Mutating an antibody Fv against a Gemmatimonas monooxygenase

A methionine on a β-strand offers the starting antibody both a greasy side chain to lean on and a backbone to hydrogen-bond with. It belongs to the target, an antibiotic biosynthesis monooxygenase from Gemmatimonas sp. Computation, with no measurement, supplies every structure here and every judgment of whether a change raises, lowers or preserves binding.

Target: MSQSATTTPTTTPCLEIAVSDVHTSALDEFPAQQVAVHDALRAVPGFIASERLQGLSTPTLFADYITWASRESAEAAAAQMAVMPVAAGFMASIRTMRTFAHLPVQPSTSGEGGL

Starting Fv: VH: QVQLVQSGAEVKKPGSSVKVSCKASGGTLSRSTTSWVRQAPGQGLEWMGWIIMKYDVANYAQKFQGRVIITADESSNTAYMELNSLKSEDTAVYYCAKNVSGESGVRFGIPNLILGIWGQGTMVTVSS VL: DIVLTQTPLSLPVSLGDQASISCRSSQSLVDMFGNTLLHWYLQKPGQSPKLLIYKASNRFSGVPDRFSGSGSGTDFTLKISRVEAEDLGVYFCSQDVQFAKATFGAGTKLELK

The two are predicted to dock like this:
């Protein structure tokens, strides 16, 4: 029997979290590199929102929080970032990636995950 | 186990193009990186680029940017490399190669280039 | 781009010898996740390359334990404890620490004296 709901299933938003230590030698450049990468990601399918964060007492600590429409769009975006010219300097400025994760939003107690 | 079978040898004139195919069996290339590597006679290996067919994302070595087009057809599990404006120095064996699965320190969707499975190679001869 | 320099370019051996091949990188091959992204391939005469060692020291499936890789940072070594006839050919190192790009060394030919 064909599906009674022939529409595409509702996708769950996916948060991308990257927490990194930036080379001390790159500290002057990195905020602008981060802005440029986030700006480029705005044009990637499935982008919803992003935040750039810096450590309060640790100036070499940075984070990127990016909300994607689905896990699939987050994964496709990571592949596209691999070929973006803007990404090369950004990635080269990172000394250590402390955390990188794709975290699908869990459903609410009302049975629906939200933006 | 995955096997990669490439199209047969080609003889081409300068200025023409060649399109080499690479068909996988025994597994899918869908989320894998499929790379193209060439080797001129008596020379070393030269990476040309890669594709991830599921996402339709390709990357090229700077030397080949503008002359190489890497494509794929997911339904036939086949990757293609087209090299345009051929010159005599493009005479080489062209290999396709699939990366190893699960061997990555990178984020989801960003591939490793650890080339675990290789095609048999396709000799392309460019002569006037 | 990262340059990989292999030495020697030719290594004559007798069967049963221990062999050692060097690969030196112009830059560190440690990525932001702490992986050392140096790999070794063997190309036997008339054949496609085959992966031997990945991430500096991990033997690929089916590779005999007489092959071992070591090193870190910029200096790497492939050792063969007892050379057999099937080990003859050209050895290439490669790296993929640069984002989404790979390069190869020029190769080291392992051949009979």
């Amino acid at each position: 029997m064909s599906q009674s709901a022939t529409t595409t299933p509702t996708t769950t938003p996916c948060l991308e979290i990257a927490v990194s230590d930036v080379h001390t030698s790159a500290l002057d450049e990195f905020p602008a590199q981060q802005v440029a990468v986030h700006d480029a990601l705005r044009a990637v399918p499935g982008f919803i929102a992003s935040e750039r964060l810096q450590g309060l007492s640790t100036p070499t600590l940075f984070a990127d929080y990016i909300t994607w429409a689905s896990r699939e769009s987050a994964e496709a975006a990571a592949a596209q970032m691999a070929v973006m010219p803007v990404a090369a300097g950004f990635m080269a400025s990172i000394r250590t990636m402390r955390t990188f994760a794709h975290l699908p939003v869990q459903p609410s107690t009302s049975g629906e995950g939200g933006l | 186990q995955v096997q990669l079978v490439q199209s047969g040898a080609e003889v081409k004139k300068p200025g023409s193009s060649v399109k080499v195919s690479c068909k996988a069996s025994g597994g899918t290339l869908s989320r894998s990186t499929t790379s193209w590597v060439r080797q001129a006679p008596g020379q070393g290996l030269e990476w040309m680029g890669w594709i991830i067919m599921k996402y339709d994302v390709a990357n090229y070595a700077q030397k080949f940017q503008g002359r190489v087009i890497i494509t794929a057809d997911e339904s036939s599990n086949t990757a293609y490399m087209e090299l345009n404006s051929l010159k005599s120095e493009d005479t080489a064996v062209y290999y396709c190669a699939k990366n190893v699965s699960g061997e990555s320190g990178v984020r989801f969707g960003i591939p490793n280039l650890i080339l675990g499975i290789w095609g048999q190679g396709t000799m392309v001869t460019v002569s006037s | 781009d990262i340059v990989l320099t292999q030495t020697p370019l030719s290594l004559p051996v007798s069967l049963g010898d221990q062999a050692s091949i060097s690969c030196r990188s112009s830059q560190s091959l440690v990525d932001m996740f702490g992986n050392t992204l140096l790999h070794w391939y063997l190309q036997k005469p008339g054949q496609s390359p085959k992966l031997l060692i990945y991430k500096a020291s991990n033997r690929f499936s089916g590779v005999p334990d007489r092959f071992s890789g070591s090193g870190s940072g910029t200096d790497f070594t492939l050792k063969i404890s007892r050379v057999e006839a099937e080990d003859l050919g050209v050895y290439f190192c490669s790296q993929d620490v640069q984002f989404a790009k790979a390069t190869f060394g020029a190769g080291t030919k392992l051949e009979l004296k």

Numbering is sequential along each chain. Antibody residues are marked HC (heavy chain) or LC (light chain), and unmarked residues are the target's. The methionine is M97, met by CDR-L1. CDR-H2 lies along the helical stretch from A76 to V83, and HC R31 forms a salt bridge with E75. Each candidate is built on, and compared with, the best design so far, called the incumbent.

The first candidate combines HC Y55F, HC R107D and HC I110L. HC Y55 rests on A76, HC I110 rests on A82, and HC R107 has no stable partner. The computed call is binding about unchanged, so the starting design stays. HC F55 covers E75, A76 and A79, HC D107 grazes F100, HC L110 moves to M91, and HC F108 finds F90. These contacts bring no net benefit, although opposing effects could be cancelling.

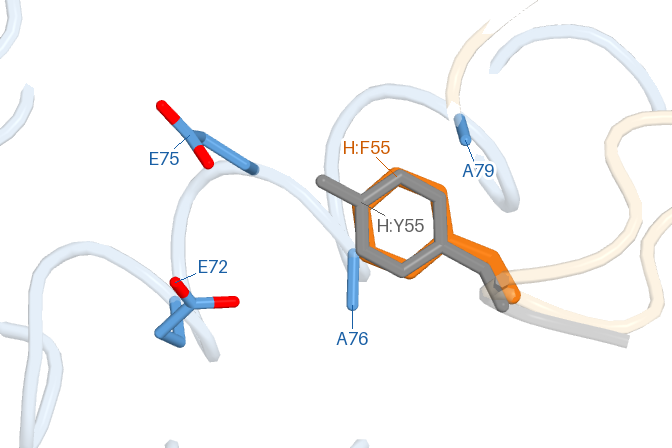
HC Y55F beside E72, E75, A76 and A79, with the old side chain gray, the new one orange and target residues blue. Each close-up shows one of several predicted models, with close polar atoms joined by dashes; some don't hold up in repeat predictions, and the text doesn't count them.

LC M32F alters a CDR-L1 residue that touches I94 and M97 and shares a backbone hydrogen bond with M97. It is flagged as a predicted affinity gain and becomes the incumbent. The ring keeps those interactions and adds M91 and T96, while HC Y55 gains E75 and HC P111 gains A82. A broad, rigid side chain probably covers this largely nonpolar patch better than flexible methionine.

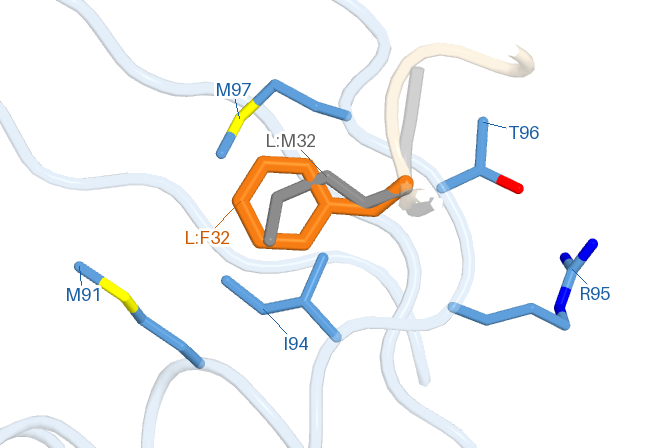
LC M32F with M91, I94, R95, T96 and M97.

LC F32V puts a small branched residue in place of the ring spanning M91, I94, T96 and M97. It produces weaker predicted binding and is dropped. Valine preserves the backbone bond and picks up R95 but lets go of M91. Hydrophobicity alone seems insufficient without the ring's reach.

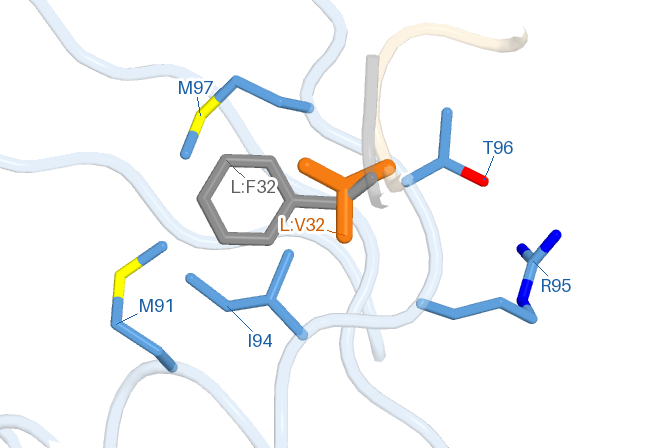
LC F32V with M91, I94, R95, T96 and M97.

HC R107K and HC P111V both fall in CDR-H3, where the arginine has no lasting contact and the proline sits against A82. Modelled binding improves, and both are carried forward. The pose shifts: HC K107 lies against F100, HC V111 only brushes A82, HC W50 gains A82 and HC K54 reaches E72. Meanwhile HC V57 leaves Q80, and HC R31 nears the like-charged R71. Removing proline may let the loop settle differently, but neither mutation is tested alone.

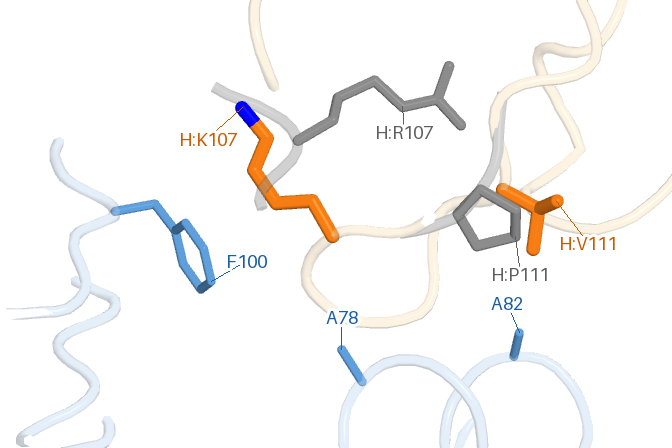
HC R107K and HC P111V near A78, A82 and F100, with the earlier binder superposed on the new pose.

The next candidate carries HC Y55V, HC V57M and LC F32L. HC Y55 now hydrogen-bonds to E75 and covers E75, A76 and A79, HC V57 touches A79 and V83, and LC F32 spans M91, I94, T96 and M97. The flag is a large predicted loss of affinity, and the set is discarded. No reliable pose emerges. Removing aromatic rings from separate parts of the interface is a plausible cause, though HC M57 may also contribute.

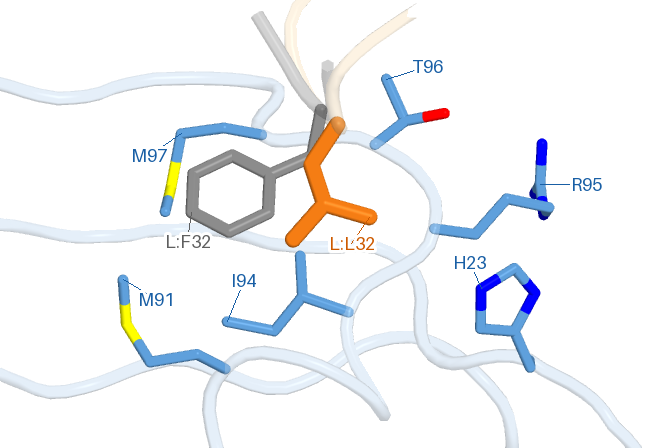
LC F32L overlaid on the incumbent's pose, with H23, M91, I94, R95, T96 and M97.

HC W50A and LC F33W replace a tryptophan lying on A82 and V83 and a phenylalanine lying on M97 and F100. The result is much weaker computed binding, so the incumbent stands. The model cannot place this antibody with confidence. Alanine may leave a gap over the helix, or the larger LC ring may crowd the strand.

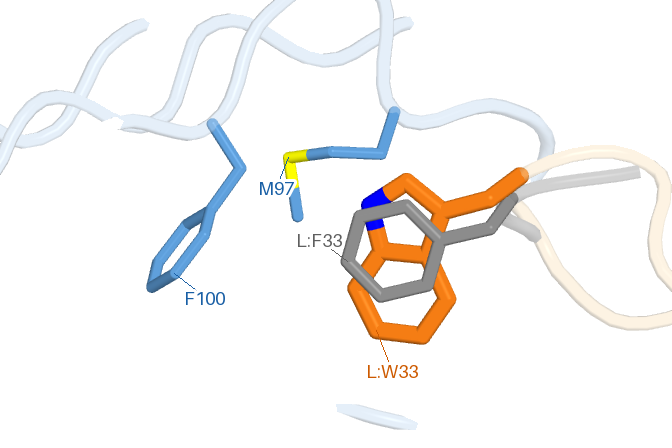
LC F33W overlaid on the incumbent's pose, with M97 and F100.

HC G105A, LC Q98K and LC F99Y come together. Of the old residues, only LC F99 engages the target steadily, at M91 and A92. The computed call is improved binding, and all three mutations enter the incumbent. None of the new side chains makes a persistent target contact. HC V57 regains Q80, HC R31 moves away from R71, and HC K54 stops packing against E72. Relief of charge repulsion might help, but the contacts do not clearly explain the gain.

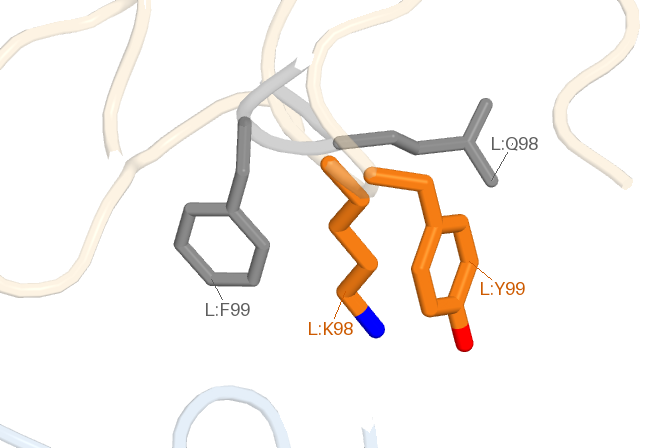
LC F99Y and LC Q98K, with the earlier binder superposed on the new pose and no target residue near enough to draw.

HC N59Q lengthens a residue touching V83, and HC F108I replaces a ring nestled among A18, M81, F90, M97 and F100. The pair is flagged for a predicted drop in affinity and is not kept. HC Q59 still meets V83, whereas HC I108 retains only M97 and F100. Poorer filling of the hydrophobic pocket is the likelier cause.

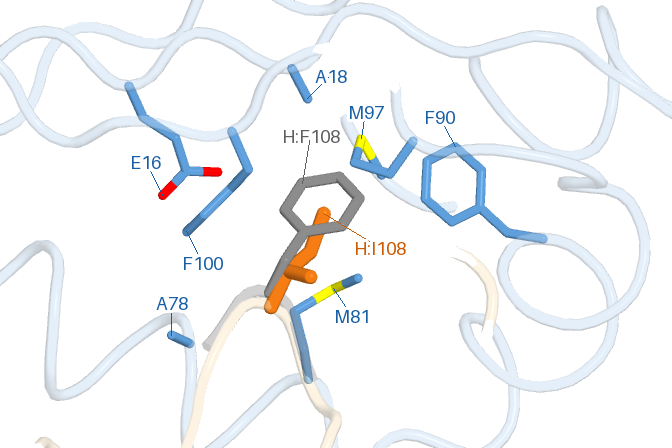
HC F108I with E16, A18, A78, M81, F90, M97 and F100.

HC G109K and HC I110S change a glycine whose backbone hydrogen-bonds to A78 and an isoleucine now resting on M91. They yield far weaker predicted binding and are set aside. No dependable pose is found. A charge and a hydroxyl probably suit these nonpolar surroundings poorly, and the loop may need glycine's backbone freedom.

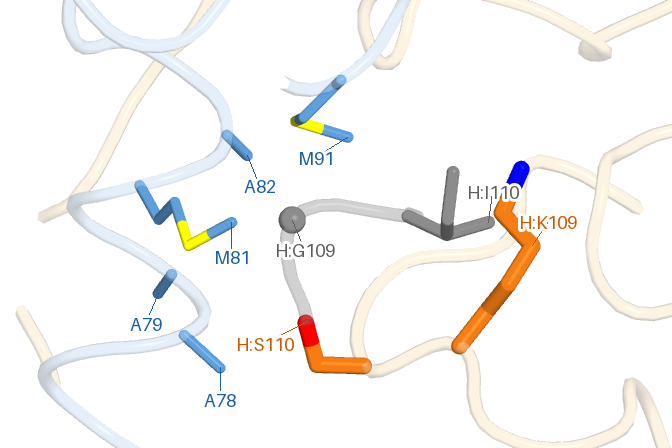
HC G109K and HC I110S overlaid on the incumbent's pose, with A78, A79, M81, A82 and M91.

HC G109F and HC I110D revisit the residues that meet A78 and M91, joined by LC A100G, whose alanine touches A82. Binding is computed to weaken, and the incumbent remains. HC F109 reaches V37, L41, A78, M81, F90 and M91 but lacks the backbone bond, and HC F108 trades M81 for M91. HC D110 only skims A78, A82 and M91, and LC G100 loses contact. The added packing apparently fails to offset these losses and a carboxylate beside nonpolar residues.

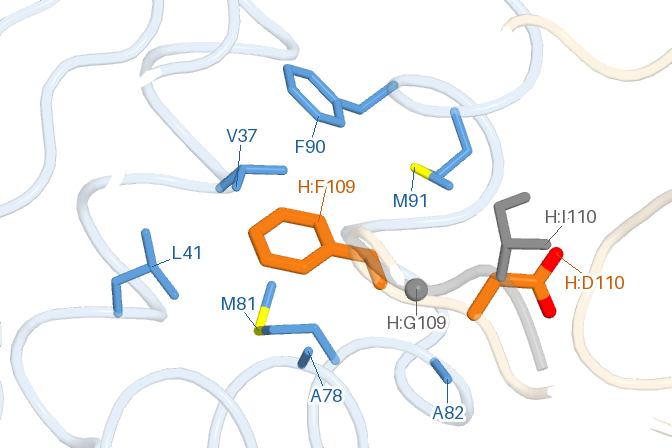
HC G109F and HC I110D with V37, L41, A78, M81, A82, F90 and M91.

HC A58L enlarges a residue that grazes V83, while LC F33K replaces the ring on M97 and F100. The prediction flags a steep affinity loss, and neither is retained. HC L58 still just brushes V83, but LC K33 keeps only M97. The bond from HC G109 to A78 and the contact of HC I110 with M91 also disappear. Losing aromatic packing on F100 is the more likely explanation, though it is not isolated.

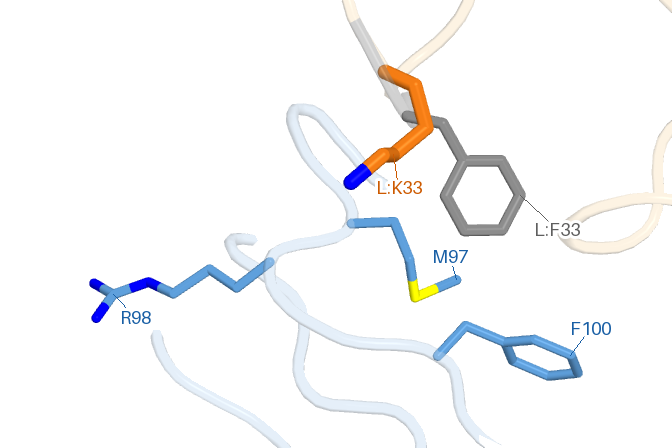
LC F33K with M97, R98 and F100.

HC Y55D, HC V57P and HC A58F rework CDR-H2. The tyrosine bonds to E75 and covers E75, A76 and A79, the valine lies on A79, Q80 and V83, and the alanine skims V83. They give much weaker modelled binding and are dropped. No trustworthy pose is obtained. Aspartate could repel E72 and E75, while proline or the added ring could distort the loop.

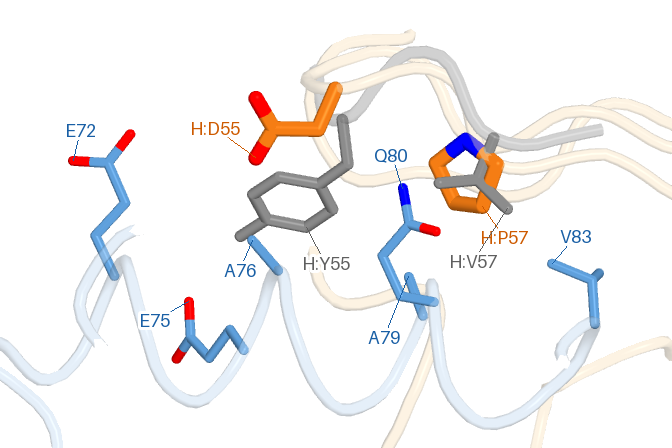
HC Y55D and HC V57P overlaid on the incumbent's pose, with E72, E75, A76, A79, Q80 and V83.

HC F108M and HC G109S replace the ring in the A18, M81, F90, M97 and F100 pocket and the glycine bonded to A78. The call is a large decline in predicted binding, leaving the incumbent in place. HC M108 touches only F100, and HC S109 has no stable contact. HC V106 comes off A78 and A79, and HC Y55 off A79. As with isoleucine at HC 108, a nonaromatic side chain seems to fill the pocket poorly, though serine may share the blame.

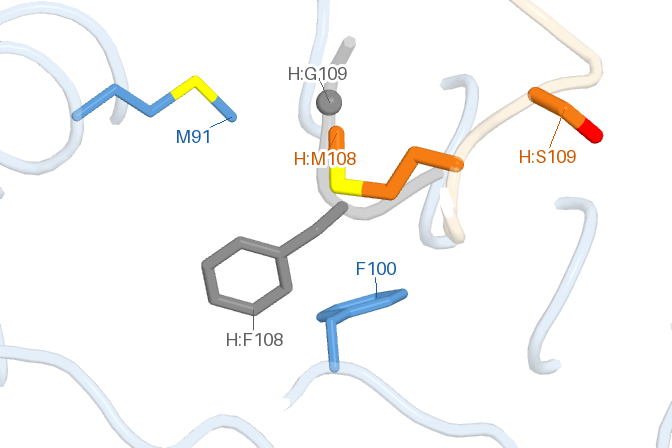
HC F108M and HC G109S near M91 and F100, with the earlier binder superposed on the new pose.

LC F32Y adds a hydroxyl to the ring on M91, I94, T96 and M97. It is flagged as roughly neutral for predicted affinity and is not adopted. Tyrosine keeps the same partners and the M97 backbone bond, which suggests that the ring is what matters. HC F108 gains E16, while HC Y55 loses A79, HC G109 its bond to A78, and HC I110 its contact with M91. Those interactions may therefore not be indispensable.

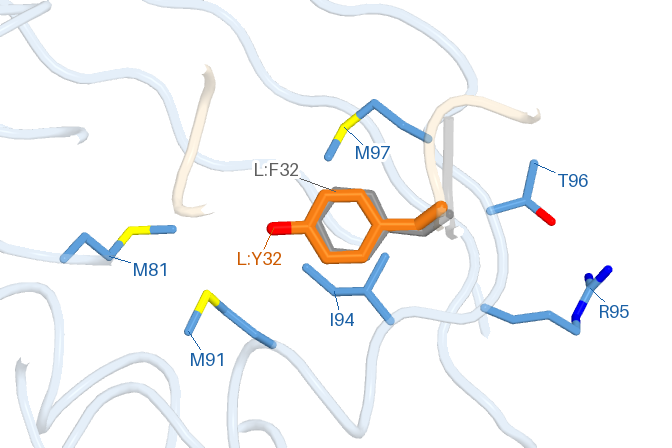
LC F32Y with M81, M91, I94, R95, T96 and M97.

The best design overall carries HC G105A, HC R107K, HC P111V, LC M32F, LC Q98K and LC F99Y. It is predicted to bind far better than the start, with a confidently modelled interface.

Final Fv: VH: QVQLVQSGAEVKKPGSSVKVSCKASGGTLSRSTTSWVRQAPGQGLEWMGWIIMKYDVANYAQKFQGRVIITADESSNTAYMELNSLKSEDTAVYYCAKNVSGESAVKFGIVNLILGIWGQGTMVTVSS VL: DIVLTQTPLSLPVSLGDQASISCRSSQSLVDFFGNTLLHWYLQKPGQSPKLLIYKASNRFSGVPDRFSGSGSGTDFTLKISRVEAEDLGVYFCSQDVKYAKATFGAGTKLELK

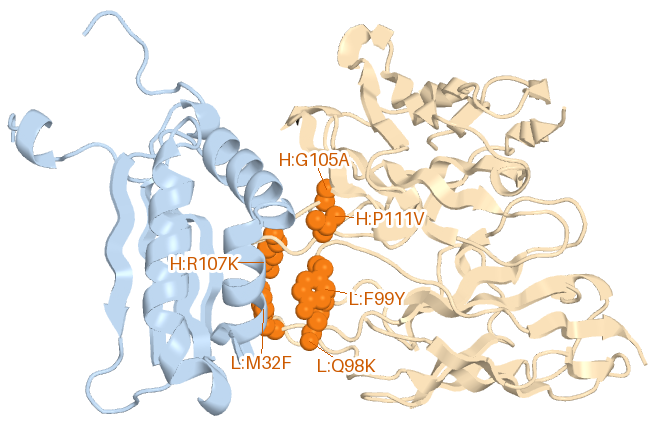
The final complex, with the target pale blue, the binder pale orange and side chains that differ from the start as orange spheres.

On this target, the predictions favor aromatic rings against the methionine-rich surface. The clearest case is phenylalanine or tyrosine at LC 32, reaching M91 while its backbone pairs with M97. Evidence from combined mutations also supports phenylalanine at HC 108 in the pocket by M81 and F90, phenylalanine at LC 33 over M97 and F100, glycine at HC 109 beside A78, and a nonpolar residue at HC 110. Along the helix, the favored design keeps HC W50, HC Y55 and HC V57 as packing residues, with HC R31 and HC K54 forming salt bridges to E75 and E72. The predictions discourage shrinking the interface rings, placing charges against the nonpolar patch, and bringing an acid toward those glutamates.